# Nanobody design against a Calidithermus histidine phosphatase

The target, a histidine phosphatase superfamily (branch 1) protein from Calidithermus, or possibly one domain of it: MAPRLLLLLWLGSVALGQGLQGPELLGELRKGGYVIYFRHAETDQSQGPLELANKDRIPADYLDCSLQRNLDARGREQALAIGRAFRELGIPVGAVLSSPYCRCRDTAELAFGRSARSDVLLGVGVTEAEMRAKLPEFRRLLSTPPAPGTNTVLVAHLGPLNYLTDRAIELEQGEAAVIRPLGERGYGLVARLEPEGWARLAAR

The starting binder, a 113-residue nanobody: DVQLVESGGGLVQPGGSLRLSCAASESIFSGNAMAWYRQGPGEQRELVAVITSSGNTVYADSVKGRFTISRDNAKNMVYLLMSNLRPEDTAVYYCNRYYHGPWGQGTQVTVSS

Folding the sequences together gives this model.
Amino acid sequence: MAPRLLLLLWLGSVALGQGLQGPELLGELRKGGYVIYFRHAETDQSQGPLELANKDRIPADYLDCSLQRNLDARGREQALAIGRAFRELGIPVGAVLSSPYCRCRDTAELAFGRSARSDVLLGVGVTEAEMRAKLPEFRRLLSTPPAPGTNTVLVAHLGPLNYLTDRAIELEQGEAAVIRPLGERGYGLVARLEPEGWARLAAR
Amino acid sequence: DVQLVESGGGLVQPGGSLRLSCAASESIFSGNAMAWYRQGPGEQRELVAVITSSGNTVYADSVKGRFTISRDNAKNMVYLLMSNLRPEDTAVYYCNRYYHGPWGQGTQVTVSS
Repeated sequence: MAPRLLLLLWLGSVALGQGLQGPELLGELRKGGYVIYFRHAETDQSQGPLELANKDRIPADYLDCSLQRNLDARGREQALAIGRAFRELGIPVGAVLSSPYCRCRDTAELAFGRSARSDVLLGVGVTEAEMRAKLPEFRRLLSTPPAPGTNTVLVAHLGPLNYLTDRAIELEQGEAAVIRPLGERGYGLVARLEPEGWARLAAR
Repeated sequence: DVQLVESGGGLVQPGGSLRLSCAASESIFSGNAMAWYRQGPGEQRELVAVITSSGNTVYADSVKGRFTISRDNAKNMVYLLMSNLRPEDTAVYYCNRYYHGPWGQGTQVTVSS
């Protein structure tokens, strides 16, 4: 009991800012300084068996989207709506990093206009050992302050954040975690938003 | 410095077709979603269509089913095929990165009987 209780208390000790919402959260996001982790937007689930059958055939450049599970029409609209909300609310975006999978690149590009590949954001097509080997670098991404006056955007899968947090954060498709980087002290969860939640941030 | 050049506009009758072209520098094109916008007389600039670097597309409701955006990544080119044109499609059409970017000169499309 004691070792696991101490570990749980340590993992949960930085729940600061989980009460940030609405205009208070928007005010903080406008200042910048946050890392915003998105799980890719909604996908066509009927493509799951095809992607599974093709997992060893996906080229290392990930450019063949026909071998992958892709955004559906609702997912594309979710990404566009997120981007409109960021623009309309004046939320500054600096770096936009994504997993190289098409669904992640397309989410990043439809929402924020751009994507830069980051293999540490892969959460599919990697072994558990490979995922765990990436966690120190992924933790550094969440822990690193963005360029001044901006927020960093990461677009990825369920896996990286789920593994790092020992399943404490399991995002649905299109959901985001707003994370305060704390440098060598790590990171803290500030908020969790559904795809539709961004447009509502100015509301009381 | 010219980083975007739109072309292919002109005068066309209602129901006609036009294909617009956009040549972009690699710095604008690579790794970015590209879009067509339009601005009618006395109107605000509005989004017409988006295409991602992966080739996924989204259209404004007013042009859905009539317009087709496409891109050639090897040539850094974006195209807009406009079919079944209507007088309300009359505008200056602009190509750019989706979300941000400097504006080019645009290309005039006039649909008139």

The site is a largely helical surface, where charged Arg76, Arg87, Arg105, Asp106 and Glu109 lie alongside hydrophobic Leu80, Leu110 and Phe112. An adjoining loop runs from Gly113 to Ser115. The binder's CDR1 hydrogen-bonds to that loop's backbone, CDR2 meets the area around Asp106, and CDR3 rests against the hydrophobic residues.

All structures and binding effects here are computed, not measured. Numbering is sequential along each chain, with no antibody scheme applied. Every substitution is in the binder, and each mutant is compared with the baseline, the best design up to that point.

## 1. S53Y/Y98V

In CDR2, Ser53 hydrogen-bonds to target Glu109 through both backbone and side chain. In CDR3, Tyr98 lies against target Leu80 and Leu110. The double mutant is far inferior by the score and is dropped. The model finds no reliable placement for it. A ring at 53 may crowd Glu109, or valine may leave a gap at 98, but the effects cannot be separated.

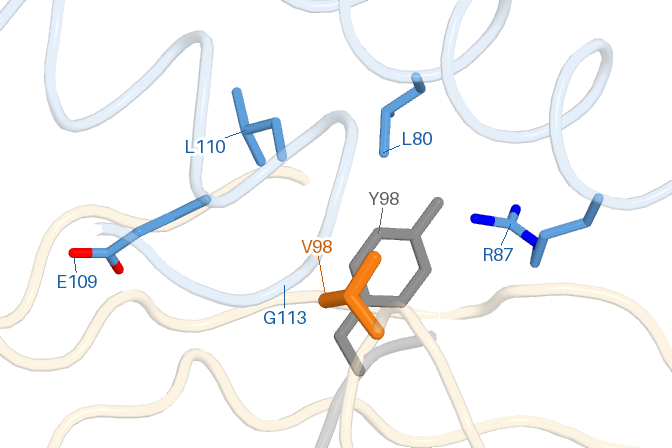
Y98V near target Leu80, Glu109 and Leu110, with the old side chain gray, the new one orange and target residues blue. Dashes in these pictures mark polar contacts in a single prediction; the text follows the consensus of the predictions, so the two can differ.

## 2. N56W

Asn56 of CDR2 touches target Arg76 and Asp106 and hydrogen-bonds to the latter. The mutant is predicted to bind more weakly, so the baseline stands. Tryptophan keeps the Arg76 contact and the hydrogen bond, but binder Ser54 loses its bond to target Arg105, and binder Thr52 and Val58 each give up some packing. The bulky indole probably unsettles its neighbors.

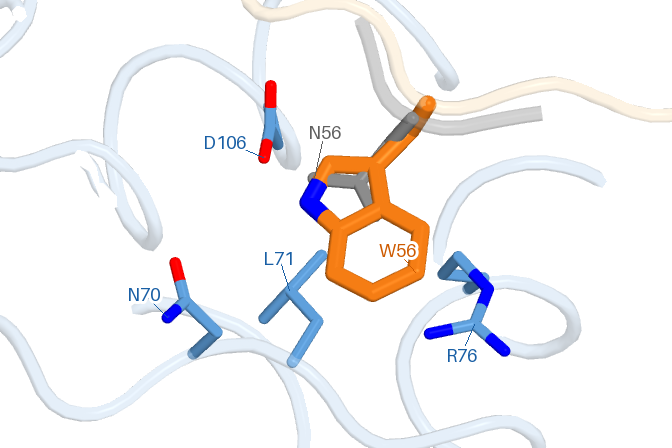
N56W with target Arg76 and Asp106.

## 3. G31S/S54E

Gly31 of CDR1 forms a backbone hydrogen bond with target Ser115, while Ser54 of CDR2 bonds to target Arg105 and Asp106. By the model, this mutant is much less likely to bind, and it is set aside. Its pose is uncertain. Glutamate could be repelled by Asp106, or CDR1 could need glycine's flexibility, and either substitution may be responsible.

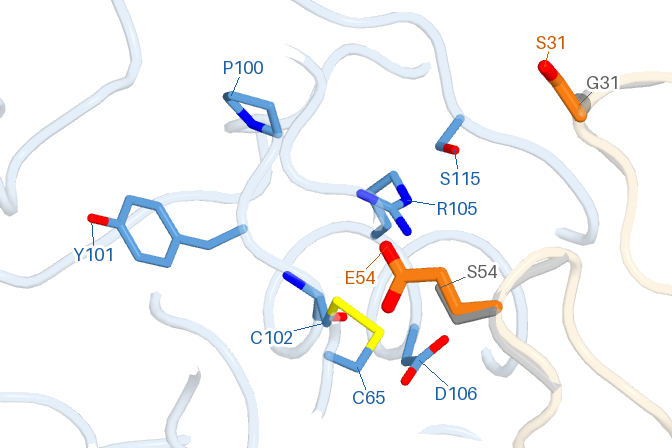
G31S/S54E overlaid on the baseline pose, with target Arg105, Asp106 and Ser115.

## 4. Y99L

Tyr99 of CDR3 rests on target Gly83, Arg87 and Phe112. The mutant is predicted to bind much more tightly and becomes the baseline. Leucine keeps Arg87 and Phe112 but leaves Gly83, and binder Ala33, Val58 and Tyr98 also shed some packing. The contacts alone do not explain the gain. A compact aliphatic group may simply fit better between the phenyl ring and the arginine's hydrocarbon stem.

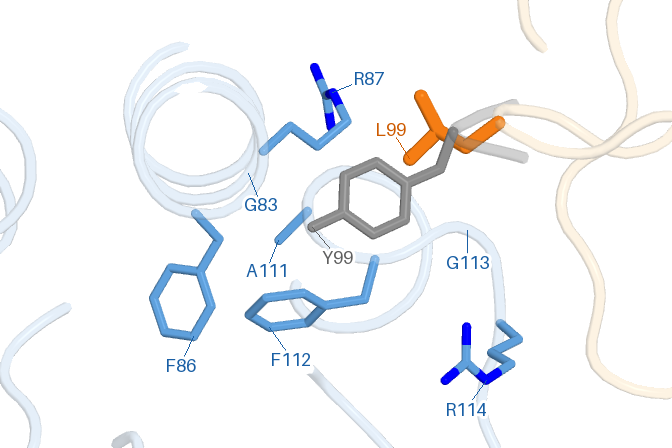
Y99L with target Gly83, Arg87 and Phe112.

## 5. T52H

Thr52 of CDR2 hydrogen-bonds to target Asp106 and sits against Asp106, Glu109 and Leu110. The histidine mutant is far inferior by the score and is not kept. No dependable pose emerges. Threonine offers a hydroxyl and a methyl in little space, and an imidazole is probably too large for this enclosed position.

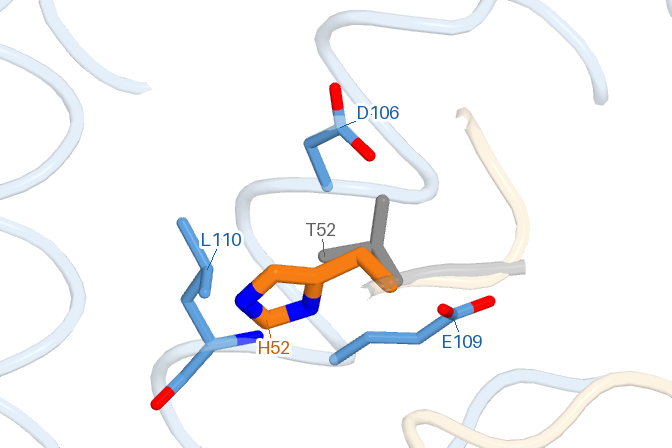
T52H overlaid on the baseline pose, with target Asp106, Glu109 and Leu110.

## 6. S53T

Ser53 is the CDR2 residue whose backbone and hydroxyl both engage target Glu109. The mutant is more likely to bind, by the model, and takes over as the baseline. Threonine preserves those bonds, packs against Glu109 and adds a hydrogen bond to target Arg105. Its extra methyl plausibly fills a little space and steadies the hydroxyl between the two charged groups.

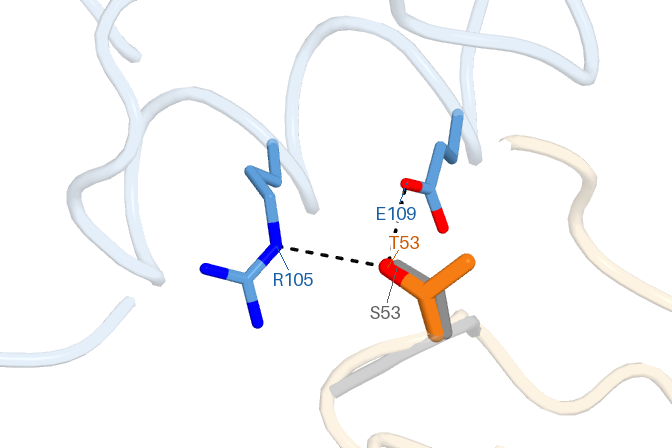
S53T with target Arg105 and Glu109.

## 7. N56S/H100Y

Asn56 contacts target Arg76 and bonds to Asp106, while His100 of CDR3 only grazes target Arg114. The pair is superior by the score, and both substitutions carry forward.

Ser56 retains just the hydrogen bond to Asp106. Tyr100 lies along target Gly113 and Arg114 and hydrogen-bonds to Arg114 and the backbone of Phe112. Tyrosine's longer reach is an appealing explanation, but the smaller residue at 56 may also help, so neither can take the credit alone.

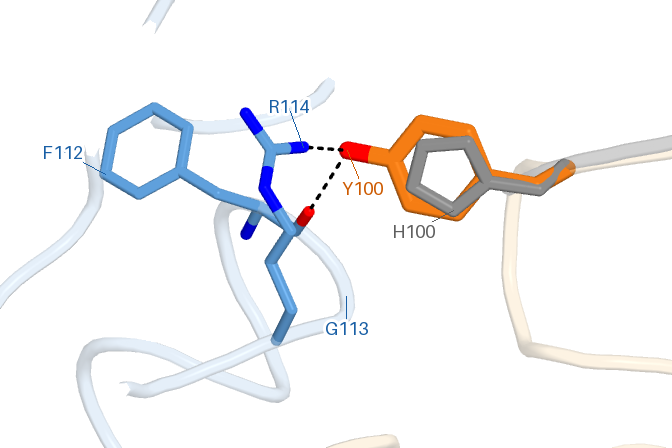
H100Y with target Phe112, Gly113 and Arg114.

## 8. Y98I

In the current baseline, Tyr98 leans on target Leu110. The isoleucine mutant is predicted to bind more weakly, and tyrosine stays. Ile98 touches Leu110 and Gly113, and binder Thr57 gains a backbone bond to target Arg76. However, binder Gly31 loses its bond to target Ser115, and binder Thr53 its bond to Arg105. Replacing the flat ring with a branched group seems to shift how the nanobody sits.

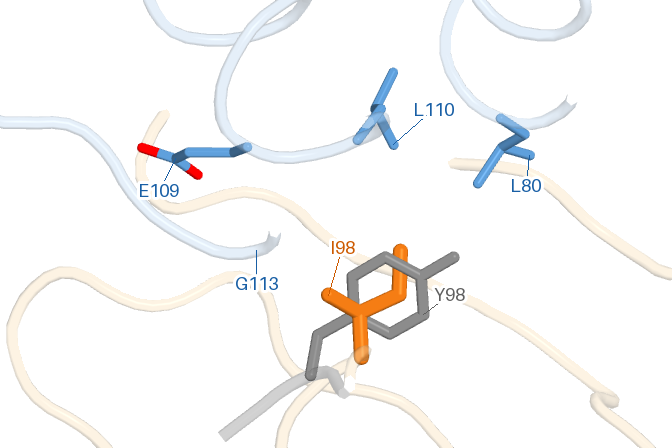
Y98I with target Leu110 and Gly113.

## 9. V58W

Val58 of CDR2 makes a hydrophobic contact with target Leu80. The mutant is inferior by the score and is discarded. Tryptophan still touches Leu80 and adds a hydrogen bond to target Glu77, but binder Ser56 no longer bonds to Asp106. The large ring may gain a peripheral contact by disturbing the rest of CDR2.

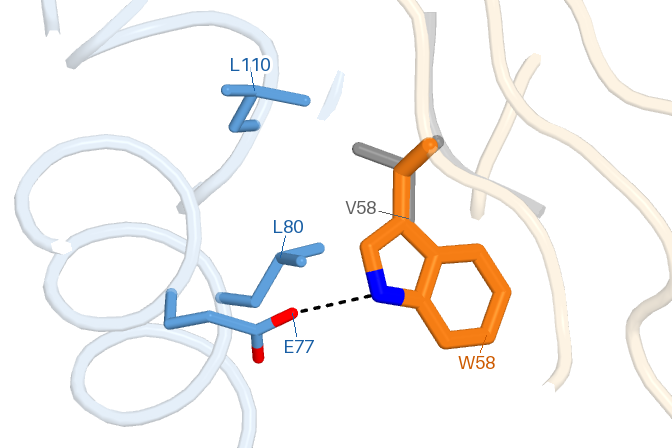
V58W with target Glu77, Leu80 and Leu110.

## 10. S56W

Ser56 contributes a hydrogen bond to target Asp106. With tryptophan here the design is less likely to bind, by the model, so serine remains. The indole keeps that bond and packs against Arg76 and Asp106, while binder Tyr100 loses its packing against target Arg114. Tryptophan has now fared worse than both asparagine and serine, which suggests that bulk at 56 disturbs contacts elsewhere.

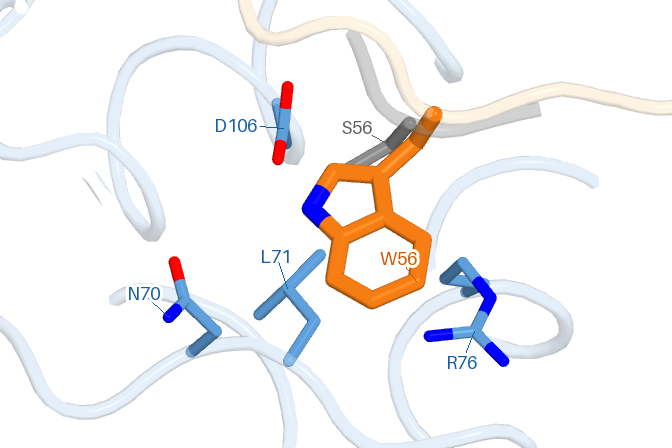
S56W with target Arg76 and Asp106.

## 11. L99Y

Leu99 sits against target Arg87 and Phe112, and this substitution restores the starting residue. The mutant is predicted to bind more weakly, leaving leucine in place. Tyrosine spreads further, onto target Gly83, Ala111 and Gly113. Yet binder Thr53, Ser56 and Tyr100 lose their hydrogen bonds to target Arg105, Asp106 and the Phe112 backbone, respectively. As in mutant 4, leucine seems the better fit despite covering less surface.

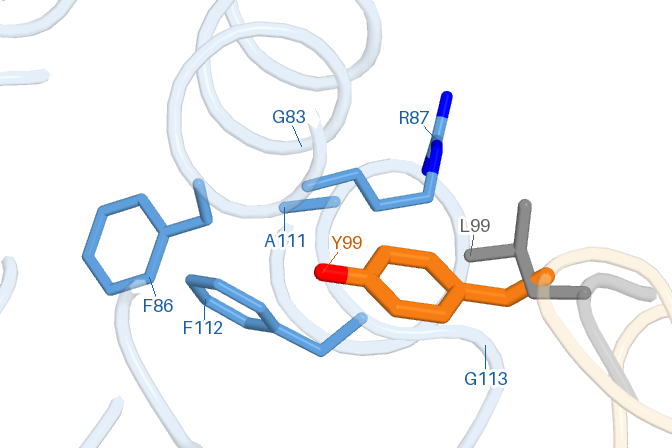
L99Y with target Gly83, Arg87 and Phe112.

## 12. A33N

Ala33 of CDR1 makes a backbone-to-backbone hydrogen bond with target Gly113. By the model, the mutant is far less likely to bind, and alanine is retained. The complex cannot be placed with confidence. Backbone pairing demands a close approach, which probably leaves no room for asparagine's larger, polar side chain.

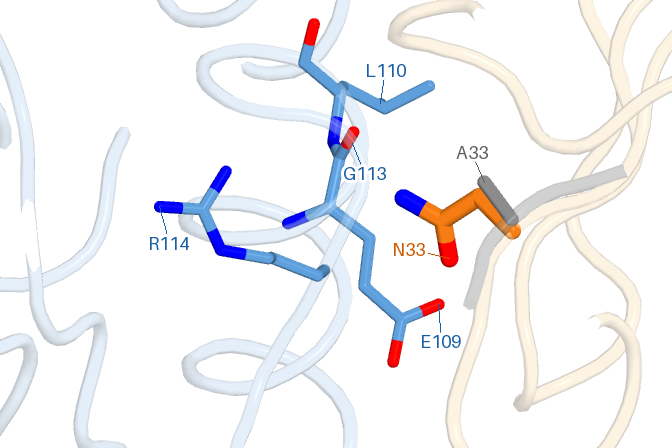
A33N overlaid on the baseline pose, with target Glu109, Leu110, Gly113 and Arg114.

## 13. Y98R

Tyr98, resting on target Leu110, is exchanged for a positively charged residue. The mutant is far inferior by the score, and the baseline is unchanged. Arg98 gives up Leu110 and comes close to target Arg87. Binder Tyr100 loses its packing on the target loop, and binder Ser56 its bond to Asp106. Charge repulsion likely compounds the loss of hydrophobic contact.

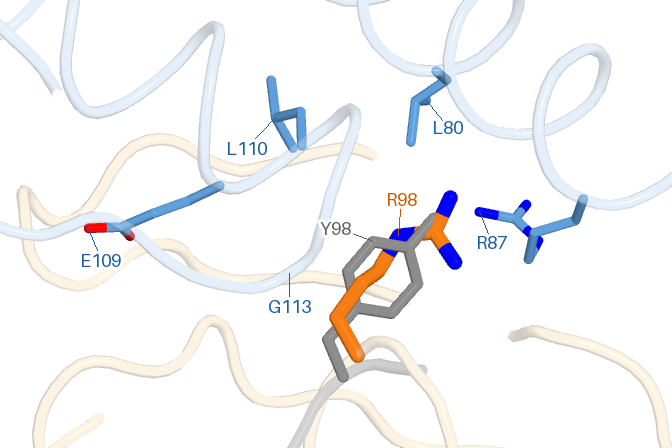
Y98R with target Arg87 and Leu110.

## 14. Y98N

The same tyrosine against target Leu110 is replaced by a small, neutral amide. The mutant is predicted to bind much more weakly and is not adopted. Asn98 hydrogen-bonds to the backbone of target Glu109 and Leu110. As with isoleucine, binder Gly31 and Thr53 lose their bonds to target Ser115 and Arg105. The new polar contacts apparently cannot replace the ring's shape and hydrophobic surface.

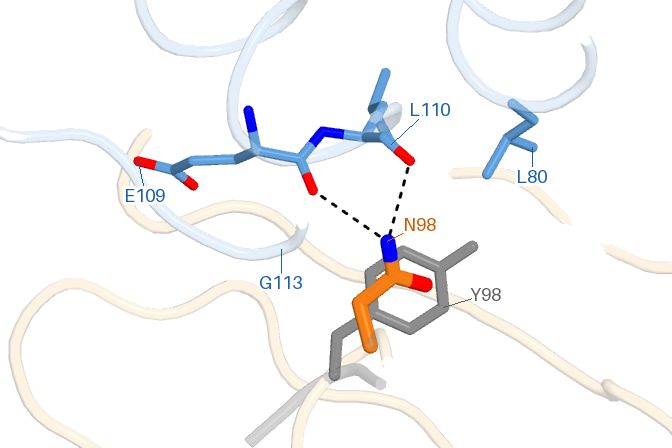
Y98N with target Glu109, Leu110 and Gly113.

## 15. S54A

Ser54 now touches target Cys102 as well as bonding to Arg105 and Asp106. The mutant is about level by the score, and the baseline keeps serine. Alanine holds the Cys102 contact and loses both hydrogen bonds. Those bonds therefore seem to add little, perhaps because binder Thr52, Thr53 and Ser56 engage the same charged residues.

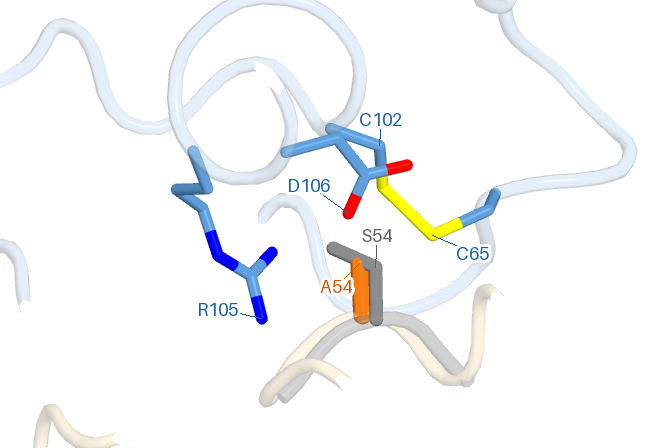
S54A with target Cys102, Arg105 and Asp106.

## The resulting design

The best design is mutant 7, which carries S53T/N56S/Y99L/H100Y relative to the start. It is predicted to bind much more tightly than the starting nanobody, and its interface is modelled with confidence.

Its sequence: DVQLVESGGGLVQPGGSLRLSCAASESIFSGNAMAWYRQGPGEQRELVAVITTSGSTVYADSVKGRFTISRDNAKNMVYLLMSNLRPEDTAVYYCNRYLYGPWGQGTQVTVSS

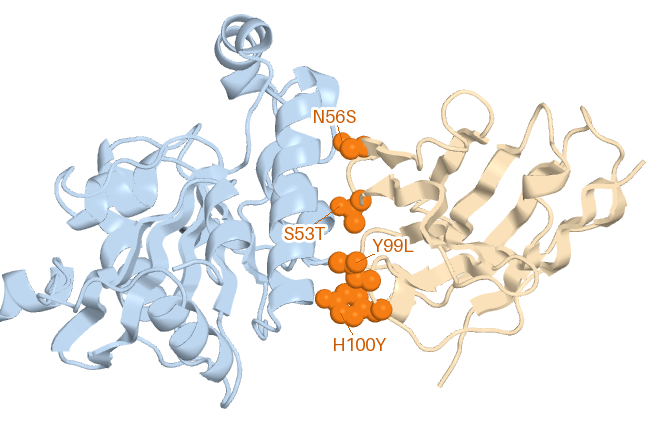
The whole final complex, with the target pale blue, the binder pale orange and the side chains that differ from the start as orange spheres.

## What the target wants

The predictions favor small side chains in CDR2, facing target Arg105, Asp106 and Glu109. Threonine suits binder positions 52 and 53, serine works at 56, and position 54 accepts serine or alanine. Valine at 58 is enough to meet target Leu80. In CDR1, Gly31 and Ala33 pair with the target loop's backbone and are best kept small, although Gly31 was never changed alone.

In CDR3, the predictions favor tyrosine at 98 against target Leu110, and leucine at 99 against target Arg87 and Phe112. Tyrosine at 100 engages the target from Phe112 to Arg114, though its benefit is seen only together with Ser56.

The substitutions to avoid, by the model, are asparagine at 33, histidine at 52, tryptophan at 56 or 58, and tyrosine at 99. Replacing the ring at 98 is also disfavored, especially with a polar or positive group. Added contacts at one position appear to be a poor trade when they cost established ones elsewhere.